The target is a cadherin domain of human protocadherin-16. Its site combines a largely hydrophobic stretch of strands with neighboring loops that carry both nonpolar and acidic side chains.

Here is the target: QAGSLDLQIDEEQPAGTLIGDISAGLPAGTAAPLMYFISAQEGSGVGTDLAIDEHSGVVRTARVLDREQRDRYRFTAVTPDGATVEVTVRVADINDHAPAF

And here is our starting binder, an antibody Fv: VH: EVQLVQSGAEVKKPGASVKVSCKASGYTFTKHFIHWVRQAPGQGLEWIGGILPKIYLEKYRQKFQGRVTMTADTSTSTVYMELSSLRSEDTAVYYCARLNVSHRGRRQKVFFDVWGQGTLVTVSS VL: DVQVTQSPSSLSASVGDRVTITCRSSQSNLDDKYEPYASWYLHKPGKAPQLLIYETSTRASGVPDRFSGSGSGTDFTLTISSLQPEDFATYYCMQVIYALWTFGQGTKVEIK

This is the structural model for those sequences.
Amino acid sequence: QAGSLDLQIDEEQPAGTLIGDISAGLPAGTAAPLMYFISAQEGSGVGTDLAIDEHSGVVRTARVLDREQRDRYRFTAVTPDGATVEVTVRVADINDHAPAF
Amino acid sequence: EVQLVQSGAEVKKPGASVKVSCKASGYTFTKHFIHWVRQAPGQGLEWIGGILPKIYLEKYRQKFQGRVTMTADTSTSTVYMELSSLRSEDTAVYYCARLNVSHRGRRQKVFFDVWGQGTLVTVSS
Amino acid sequence: DVQVTQSPSSLSASVGDRVTITCRSSQSNLDDKYEPYASWYLHKPGKAPQLLIYETSTRASGVPDRFSGSGSGTDFTLTISSLQPEDFATYYCMQVIYALWTFGQGTKVEIK
Repeated sequence: QAGSLDLQIDEEQPAGTLIGDISAGLPAGTAAPLMYFISAQEGSGVGTDLAIDEHSGVVRTARVLDREQRDRYRFTAVTPDGATVEVTVRVADINDHAPAF
Repeated sequence: EVQLVQSGAEVKKPGASVKVSCKASGYTFTKHFIHWVRQAPGQGLEWIGGILPKIYLEKYRQKFQGRVTMTADTSTSTVYMELSSLRSEDTAVYYCARLNVSHRGRRQKVFFDVWGQGTLVTVSS
Repeated sequence: DVQVTQSPSSLSASVGDRVTITCRSSQSNLDDKYEPYASWYLHKPGKAPQLLIYETSTRASGVPDRFSGSGSGTDFTLTISSLQPEDFATYYCMQVIYALWTFGQGTKVEIK
């Protein structure tokens, strides 16, 4: 019971901007998980830059994201019955910020 | 029969650490979280945290951050909880419990279906 | 901070009495899709806690039918229809609220 989920969010969005829902990475079924247990590497930025609602599985920005600082986030979500979703959040370039002006 | 059997009572001094074991039998060890719950004298039940064996996923109540570590040994079907920097307030009976999940409704629902016998940890100077 | 409060904290009763214990969370923060629920545990000194009721109203295997559970939202009830000598114990409800495993403070049922 392992799934993958690729999500995308444009950089420079306000804090609180919806990115996606972890449940999209689970097999189809009738019972939604009560909660998600989130595991991410120390220093990954997941805990500081993303807001993950462990109850609902909804993922939002926790701050304005800057693709030049970090262009992706990875974490594992685990349900109480042991199913896993490997989540990658990619930060897309909404504008060209290159110094070539 | 599903059973959780815990290690024996411990007496510790403040500042020490204690490691309590919980040996599981009668089910597929890696498919269930094992949680820890304690009861201090005269108090109710307090959730500490839990671990899913094999993928080594841990979750702790914030008040225990930095002091608790949970590990699992799949070859012996045993979970360990280690609590460090002990204080007199940590005197309690510590229980392990198996998490079970019901899938009947629109949402999974969790409960602790099997409990260990408890391990008394006494912290005194 | 979400709290789960049981009422009463203790009670005295005789064999044969009907006993009702309530369990209330401090927040009604659950929306319809989360299907609020509670589980109930019996605890006697020197013994492991024992599951009585899960999913609000489902008896665990081997639990006598004098135990029943009900409720919704933030309010849940355990009922013992005719108290037996082995039922003198402390009872705990548990709710999971915002990914926190929260026990009520317990209700001690004592012999009158």

Nothing here comes from an experiment: structures and effects on binding alike are predictions. HC and LC mark the binder's heavy and light chains, each numbered sequentially, and residues without a prefix are the target's.

At the outset, HC F33 rests on F37 and V78 in the strands and on P80 in a loop. The third heavy-chain loop runs along A31 to L34 and reaches D81, while the light chain meets L34, M35 and H55. Each step is compared with the parent sequence, the best design so far.

## Step 1: LC Y34→L

With LC Y34→L, predicted binding is essentially unchanged. The tyrosine, in the first light-chain loop, leans on H55, whereas leucine finds no lasting partner. That ring contact seems dispensable, and the parent sequence stays.

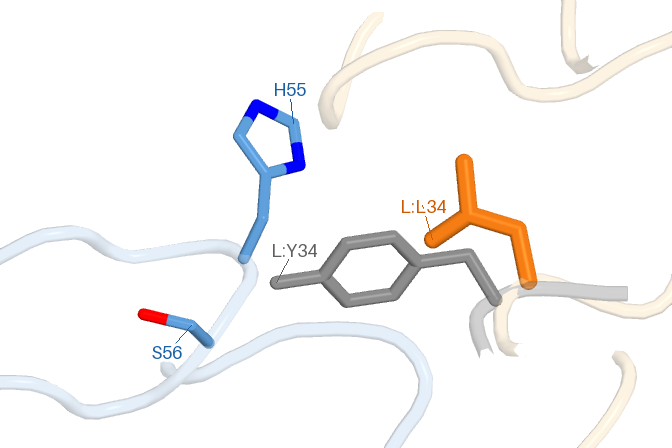
LC Y34→L near H55 and S56, with the old side chain gray, the new one orange and target residues blue. Dashes in these pictures mark polar contacts in a single prediction; the text counts only contacts that most of the models share.

## Step 2: HC V101→M + LC V96→Y

The pair HC V101→M + LC V96→Y, in the third loop of each chain, ranks lower and is dropped. Methionine gives up the valine's hold on P80 and D81, and tyrosine keeps L34 but loses M35. A salt bridge forms from LC K33 to D21 as another, from HC K59 to E54, breaks. The added bulk may shift the interface, though we cannot blame either mutation alone.

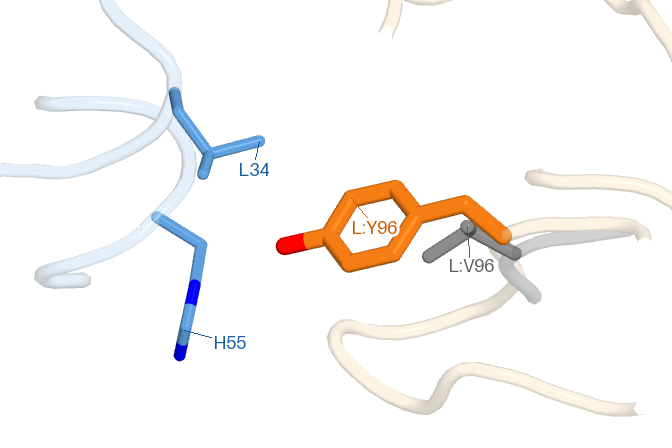
LC V96→Y beside L34 and H55, with the old binder superimposed on the new pose.

## Step 3: HC L57→Y

HC L57→Y, in the second heavy-chain loop, ranks about level with the parent sequence and is not kept. Like leucine, tyrosine touches F37 and S39, but it trades V78 for packing and a hydrogen bond to the backbone at I38. The exchange appears to be roughly even.

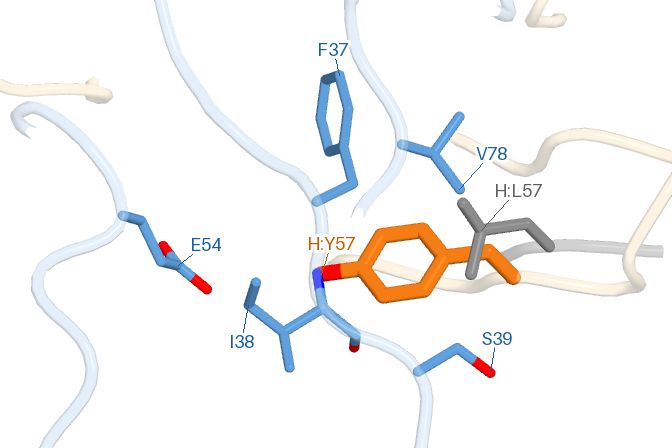
HC L57→Y among F37, I38, S39 and V78.

## Step 4: HC L57→A

At the same position, HC L57→A is predicted to strengthen binding and enters the parent sequence. Alanine lets go of F37 and S39 while retaining V78, and nearby HC K59 picks up M35. A small side chain may let the loop settle differently, but the contacts alone do not explain the gain.

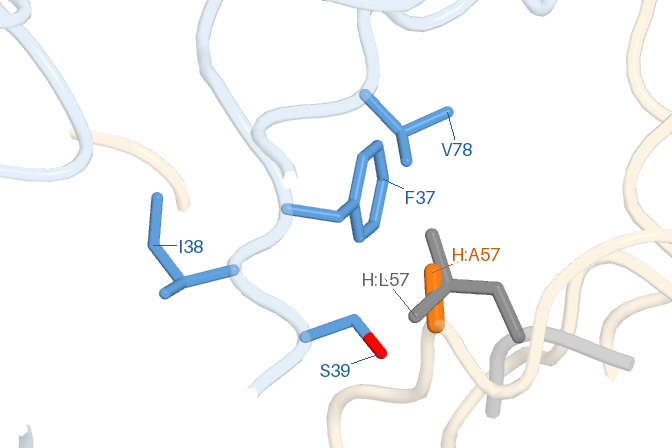
HC L57→A with F37, I38, S39 and V78.

## Step 5: HC F33→T + HC K54→R

The calculation strongly disfavors HC F33→T + HC K54→R and cannot place this binder reliably. In the parent sequence, the first-loop ring of HC F33 spans F37, V78 and P80, while HC K54, in the second loop, has no stable partner. Losing that aromatic cover is the likelier cause, although the pair does not isolate it.

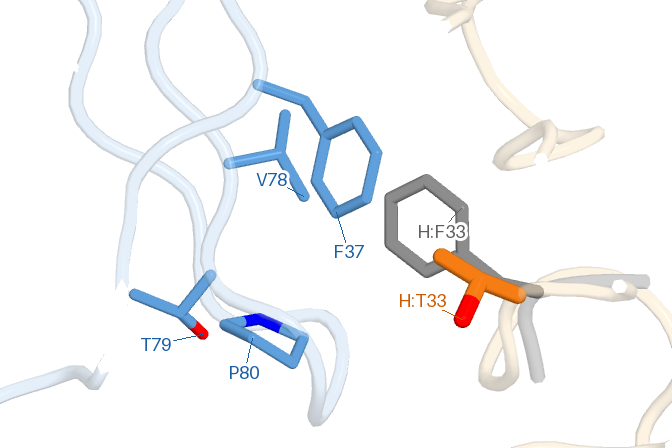
HC F33→T with F37, V78, T79 and P80.

## Step 6: HC V110→I

HC V110→I leaves predicted binding about the same, so valine stays. Both side chains reach from the third heavy-chain loop to L34 and P80, suggesting room for an extra carbon but no reward for it.

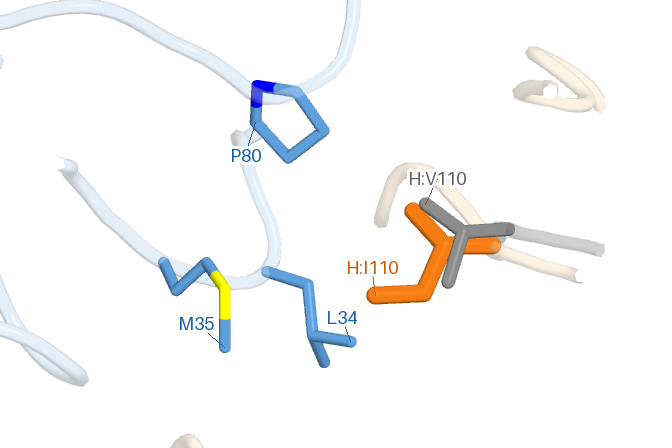
HC V110→I near L34, M35 and P80.

## Step 7: HC R107→Y

HC R107→Y, in the same loop, outperforms the parent sequence in silico and is carried forward. Arginine touches L34 and hydrogen-bonds to the P33 backbone; tyrosine gives up that bond and lies against A32 and L34. Its neighbors HC H103 and HC Q108 gain contacts with A31, though some packing on L34 and M35 is lost elsewhere. A ring plausibly suits this nonpolar stretch better than a charge does.

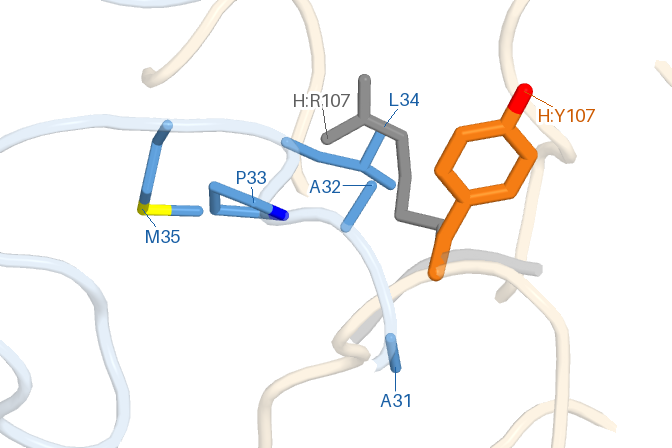
HC R107→Y along the target loop from A31 to M35.

## Step 8: HC V110→W

HC V110→W ranks far lower and is discarded. Tryptophan keeps the valine's current partners, M35 and P80, and adds L34, so lost contacts are no explanation. Perhaps so large a ring fits only with strain.

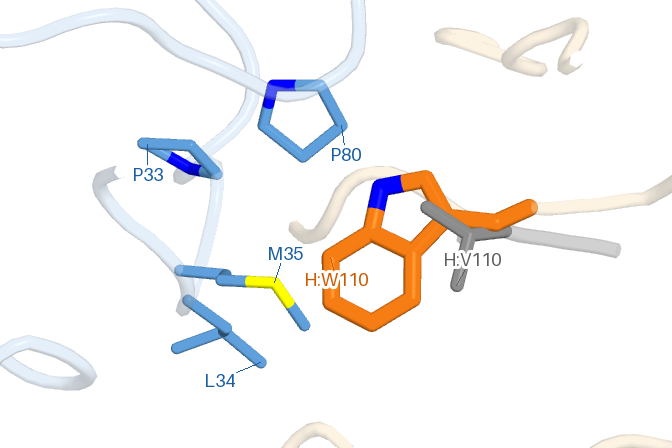
HC V110→W with P33, L34, M35 and P80.

## Step 9: LC Y34→L

Tried on the present parent sequence, LC Y34→L makes no clear difference to predicted binding and is left out. Tyrosine sits against H55, while leucine only grazes it. Once more, little seems to depend on this contact.

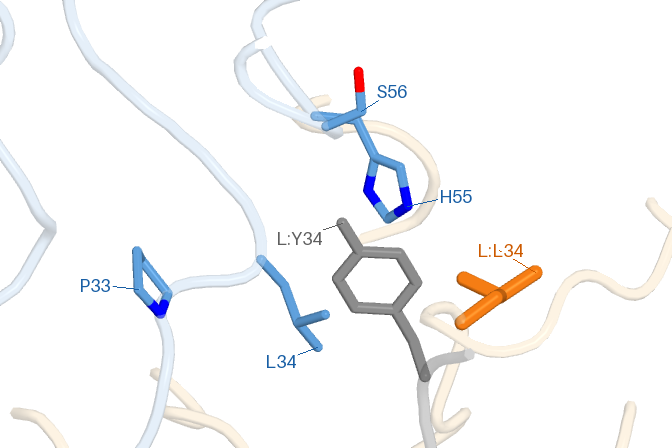
LC Y34→L near P33, L34, H55 and S56.

## Step 10: LC Y34→S

LC Y34→S performs on a par with the parent sequence in silico, which therefore stands. Serine touches L34 instead of H55, while LC N29 and LC D31 take up the histidine and some heavy-chain packing falls away. The neighbors may be making up for the missing ring.

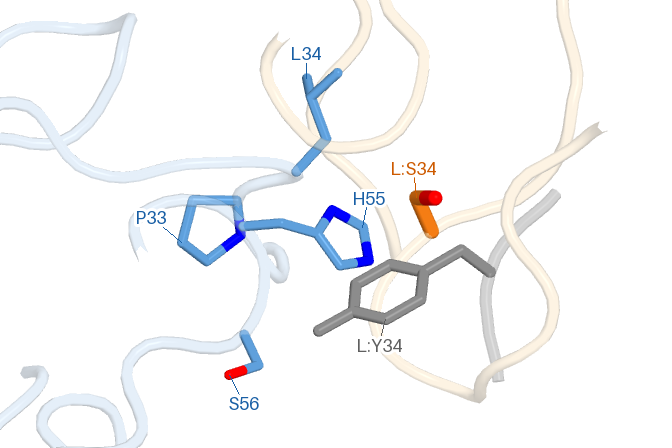
LC Y34→S with P33, L34, H55 and S56.

## Step 11: HC Y107→L + LC A99→S

Together, HC Y107→L + LC A99→S are predicted to weaken binding and are set aside. Leucine meets A32 and L34 just as tyrosine does. In the third light-chain loop, alanine by now rests on E54 and H55, whereas serine meets M35. Either the lost ring or the more polar light-chain residue could be responsible.

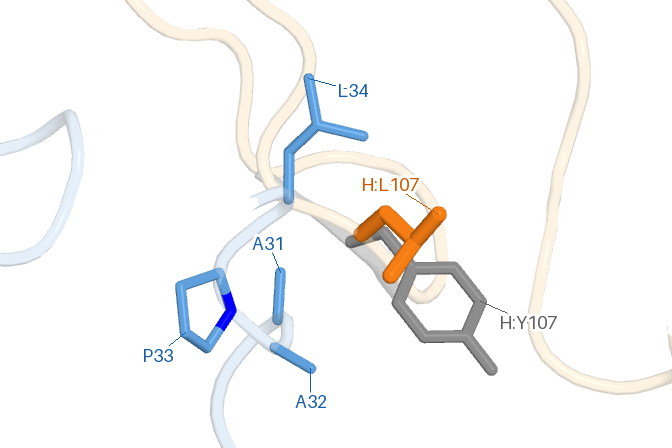
HC Y107→L beside A31, A32, P33 and L34.

## Step 12: HC F33→L + HC L52→T

Predicted binding is reduced by HC F33→L + HC L52→T, and neither is kept. HC L33 holds the ring's partners F37 and P80 but loses V78. In the second loop, HC L52 merely brushes V78 and G82, while threonine settles on F37 and V78. That may be a poor substitute for a broad aromatic face, though the two effects are entangled.

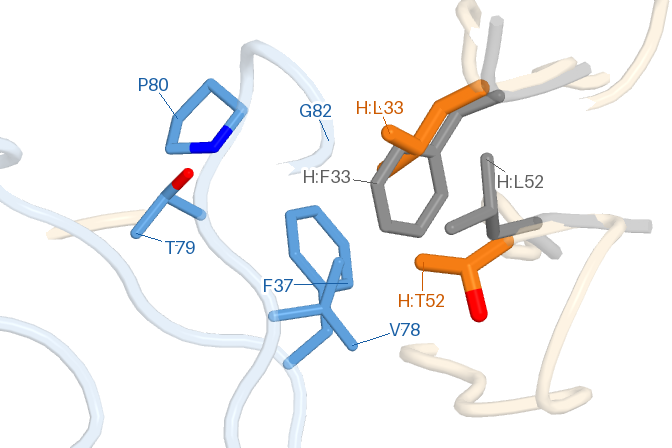
HC F33→L + HC L52→T with F37, V78, P80 and G82.

## Step 13: HC I55→L

The calculation is indifferent to HC I55→L, so isoleucine remains in the second loop. The side-chain contact with V78 goes, but a backbone hydrogen bond to S39 survives, as one might expect of a bond that needs no particular side chain.

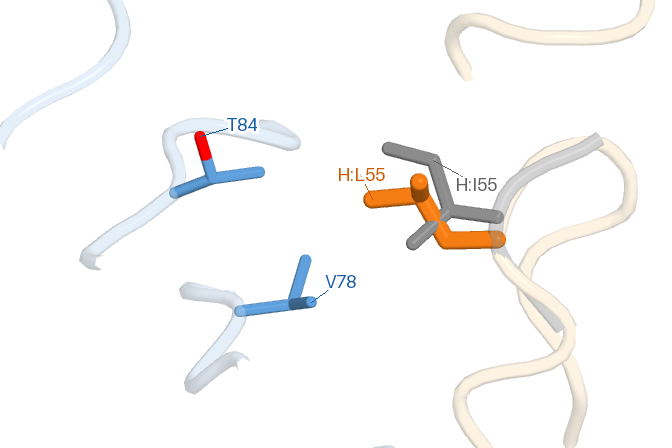
HC I55→L near V78 and T84.

## Step 14: LC Y98→D

LC Y98→D, in the third light-chain loop, underperforms in silico and is rejected. Tyrosine lies against H55; aspartate loses that contact and brings a negative charge close to D53. Repulsion and lost packing probably both contribute.

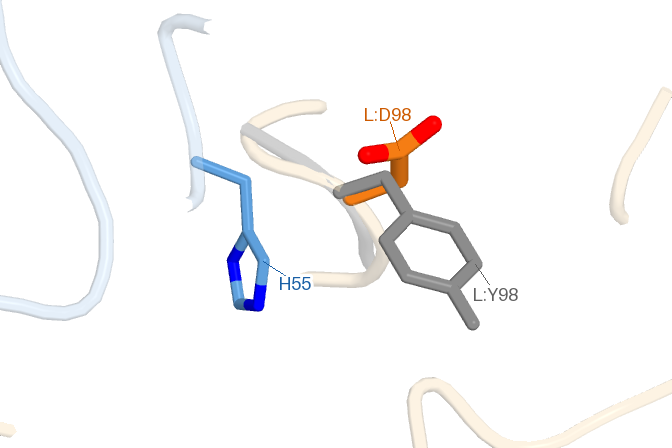
LC Y98→D beside H55.

## Step 15: HC V110→D

HC V110→D is predicted to weaken binding greatly, and no trustworthy bound arrangement emerges. The valine, which stays, sits against M35 and P80. An aspartate there would presumably have to shed water with nothing to balance its charge.

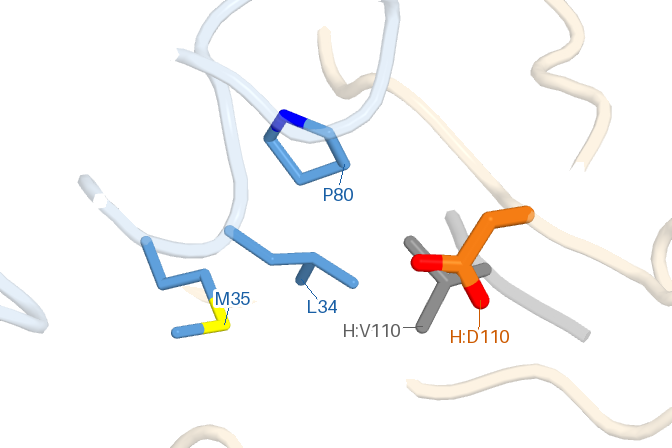
HC V110→D with L34, M35 and P80.

## Step 16: HC L52→F + LC A99→V

HC L52→F + LC A99→V is favored by the calculation and gives a new parent sequence. Phenylalanine rests on V78 and G82, which leucine scarcely reaches, and valine keeps the alanine's partners, E54 and H55. HC I55 gains T76 and LC D31 hydrogen-bonds to H55, while HC V110 loses M35. Fuller nonpolar packing is a reasonable explanation, but the credit belongs to the pair.

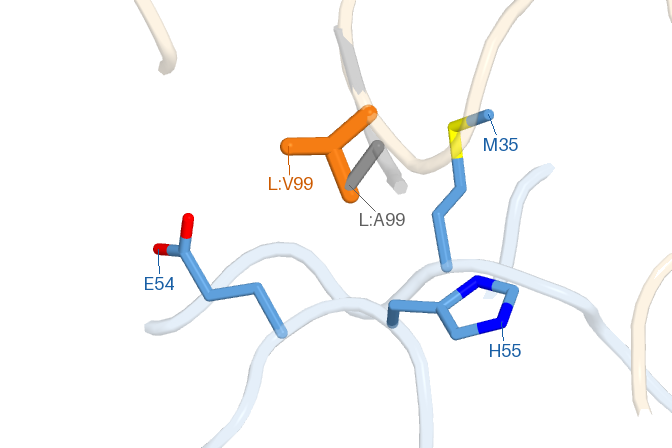
LC A99→V near M35, E54 and H55.

## What the predictions favor

The best design in the series carries HC L52→F + HC L57→A + HC R107→Y + LC A99→V. It ranks far higher than the start, and its interface is predicted with confidence.

Its sequence is: VH: EVQLVQSGAEVKKPGASVKVSCKASGYTFTKHFIHWVRQAPGQGLEWIGGIFPKIYAEKYRQKFQGRVTMTADTSTSTVYMELSSLRSEDTAVYYCARLNVSHRGRYQKVFFDVWGQGTLVTVSS VL: DVQVTQSPSSLSASVGDRVTITCRSSQSNLDDKYEPYASWYLHKPGKAPQLLIYETSTRASGVPDRFSGSGSGTDFTLTISSLQPEDFATYYCMQVIYVLWTFGQGTKVEIK

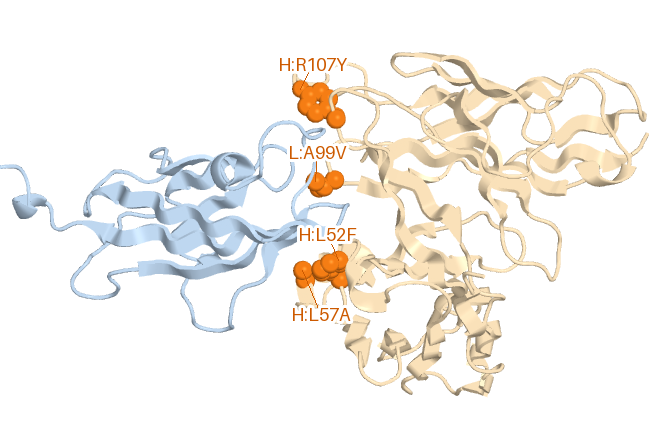
The whole final complex, with the target pale blue, the binder pale orange and side chains that differ from the start as orange spheres.

So what does this target want? Over F37, V78 and P80, the predictions favor hydrophobic cover: aromatic HC F33, small HC A57, and HC F52, tested only alongside LC V99. Along A31 to L34 they favor tyrosine over arginine at HC 107. Around E54 and H55 they favor the uncharged LC Y98 and LC V99, while LC 34 tolerates leucine or serine.

The modelled interface also keeps HC V101 on P80, LC W101 on M35, the salt bridge from HC K59 to E54, and hydrogen bonds from HC H103 and HC Q108 to D81, though none is probed alone.

At HC 110, the calculation prefers a compact hydrophobe, valine or isoleucine, and strongly disfavors tryptophan and aspartate. It also argues against an acid near D53 and, on the evidence of paired mutations, against shrinking HC F33 or enlarging HC V101 and LC V96 together.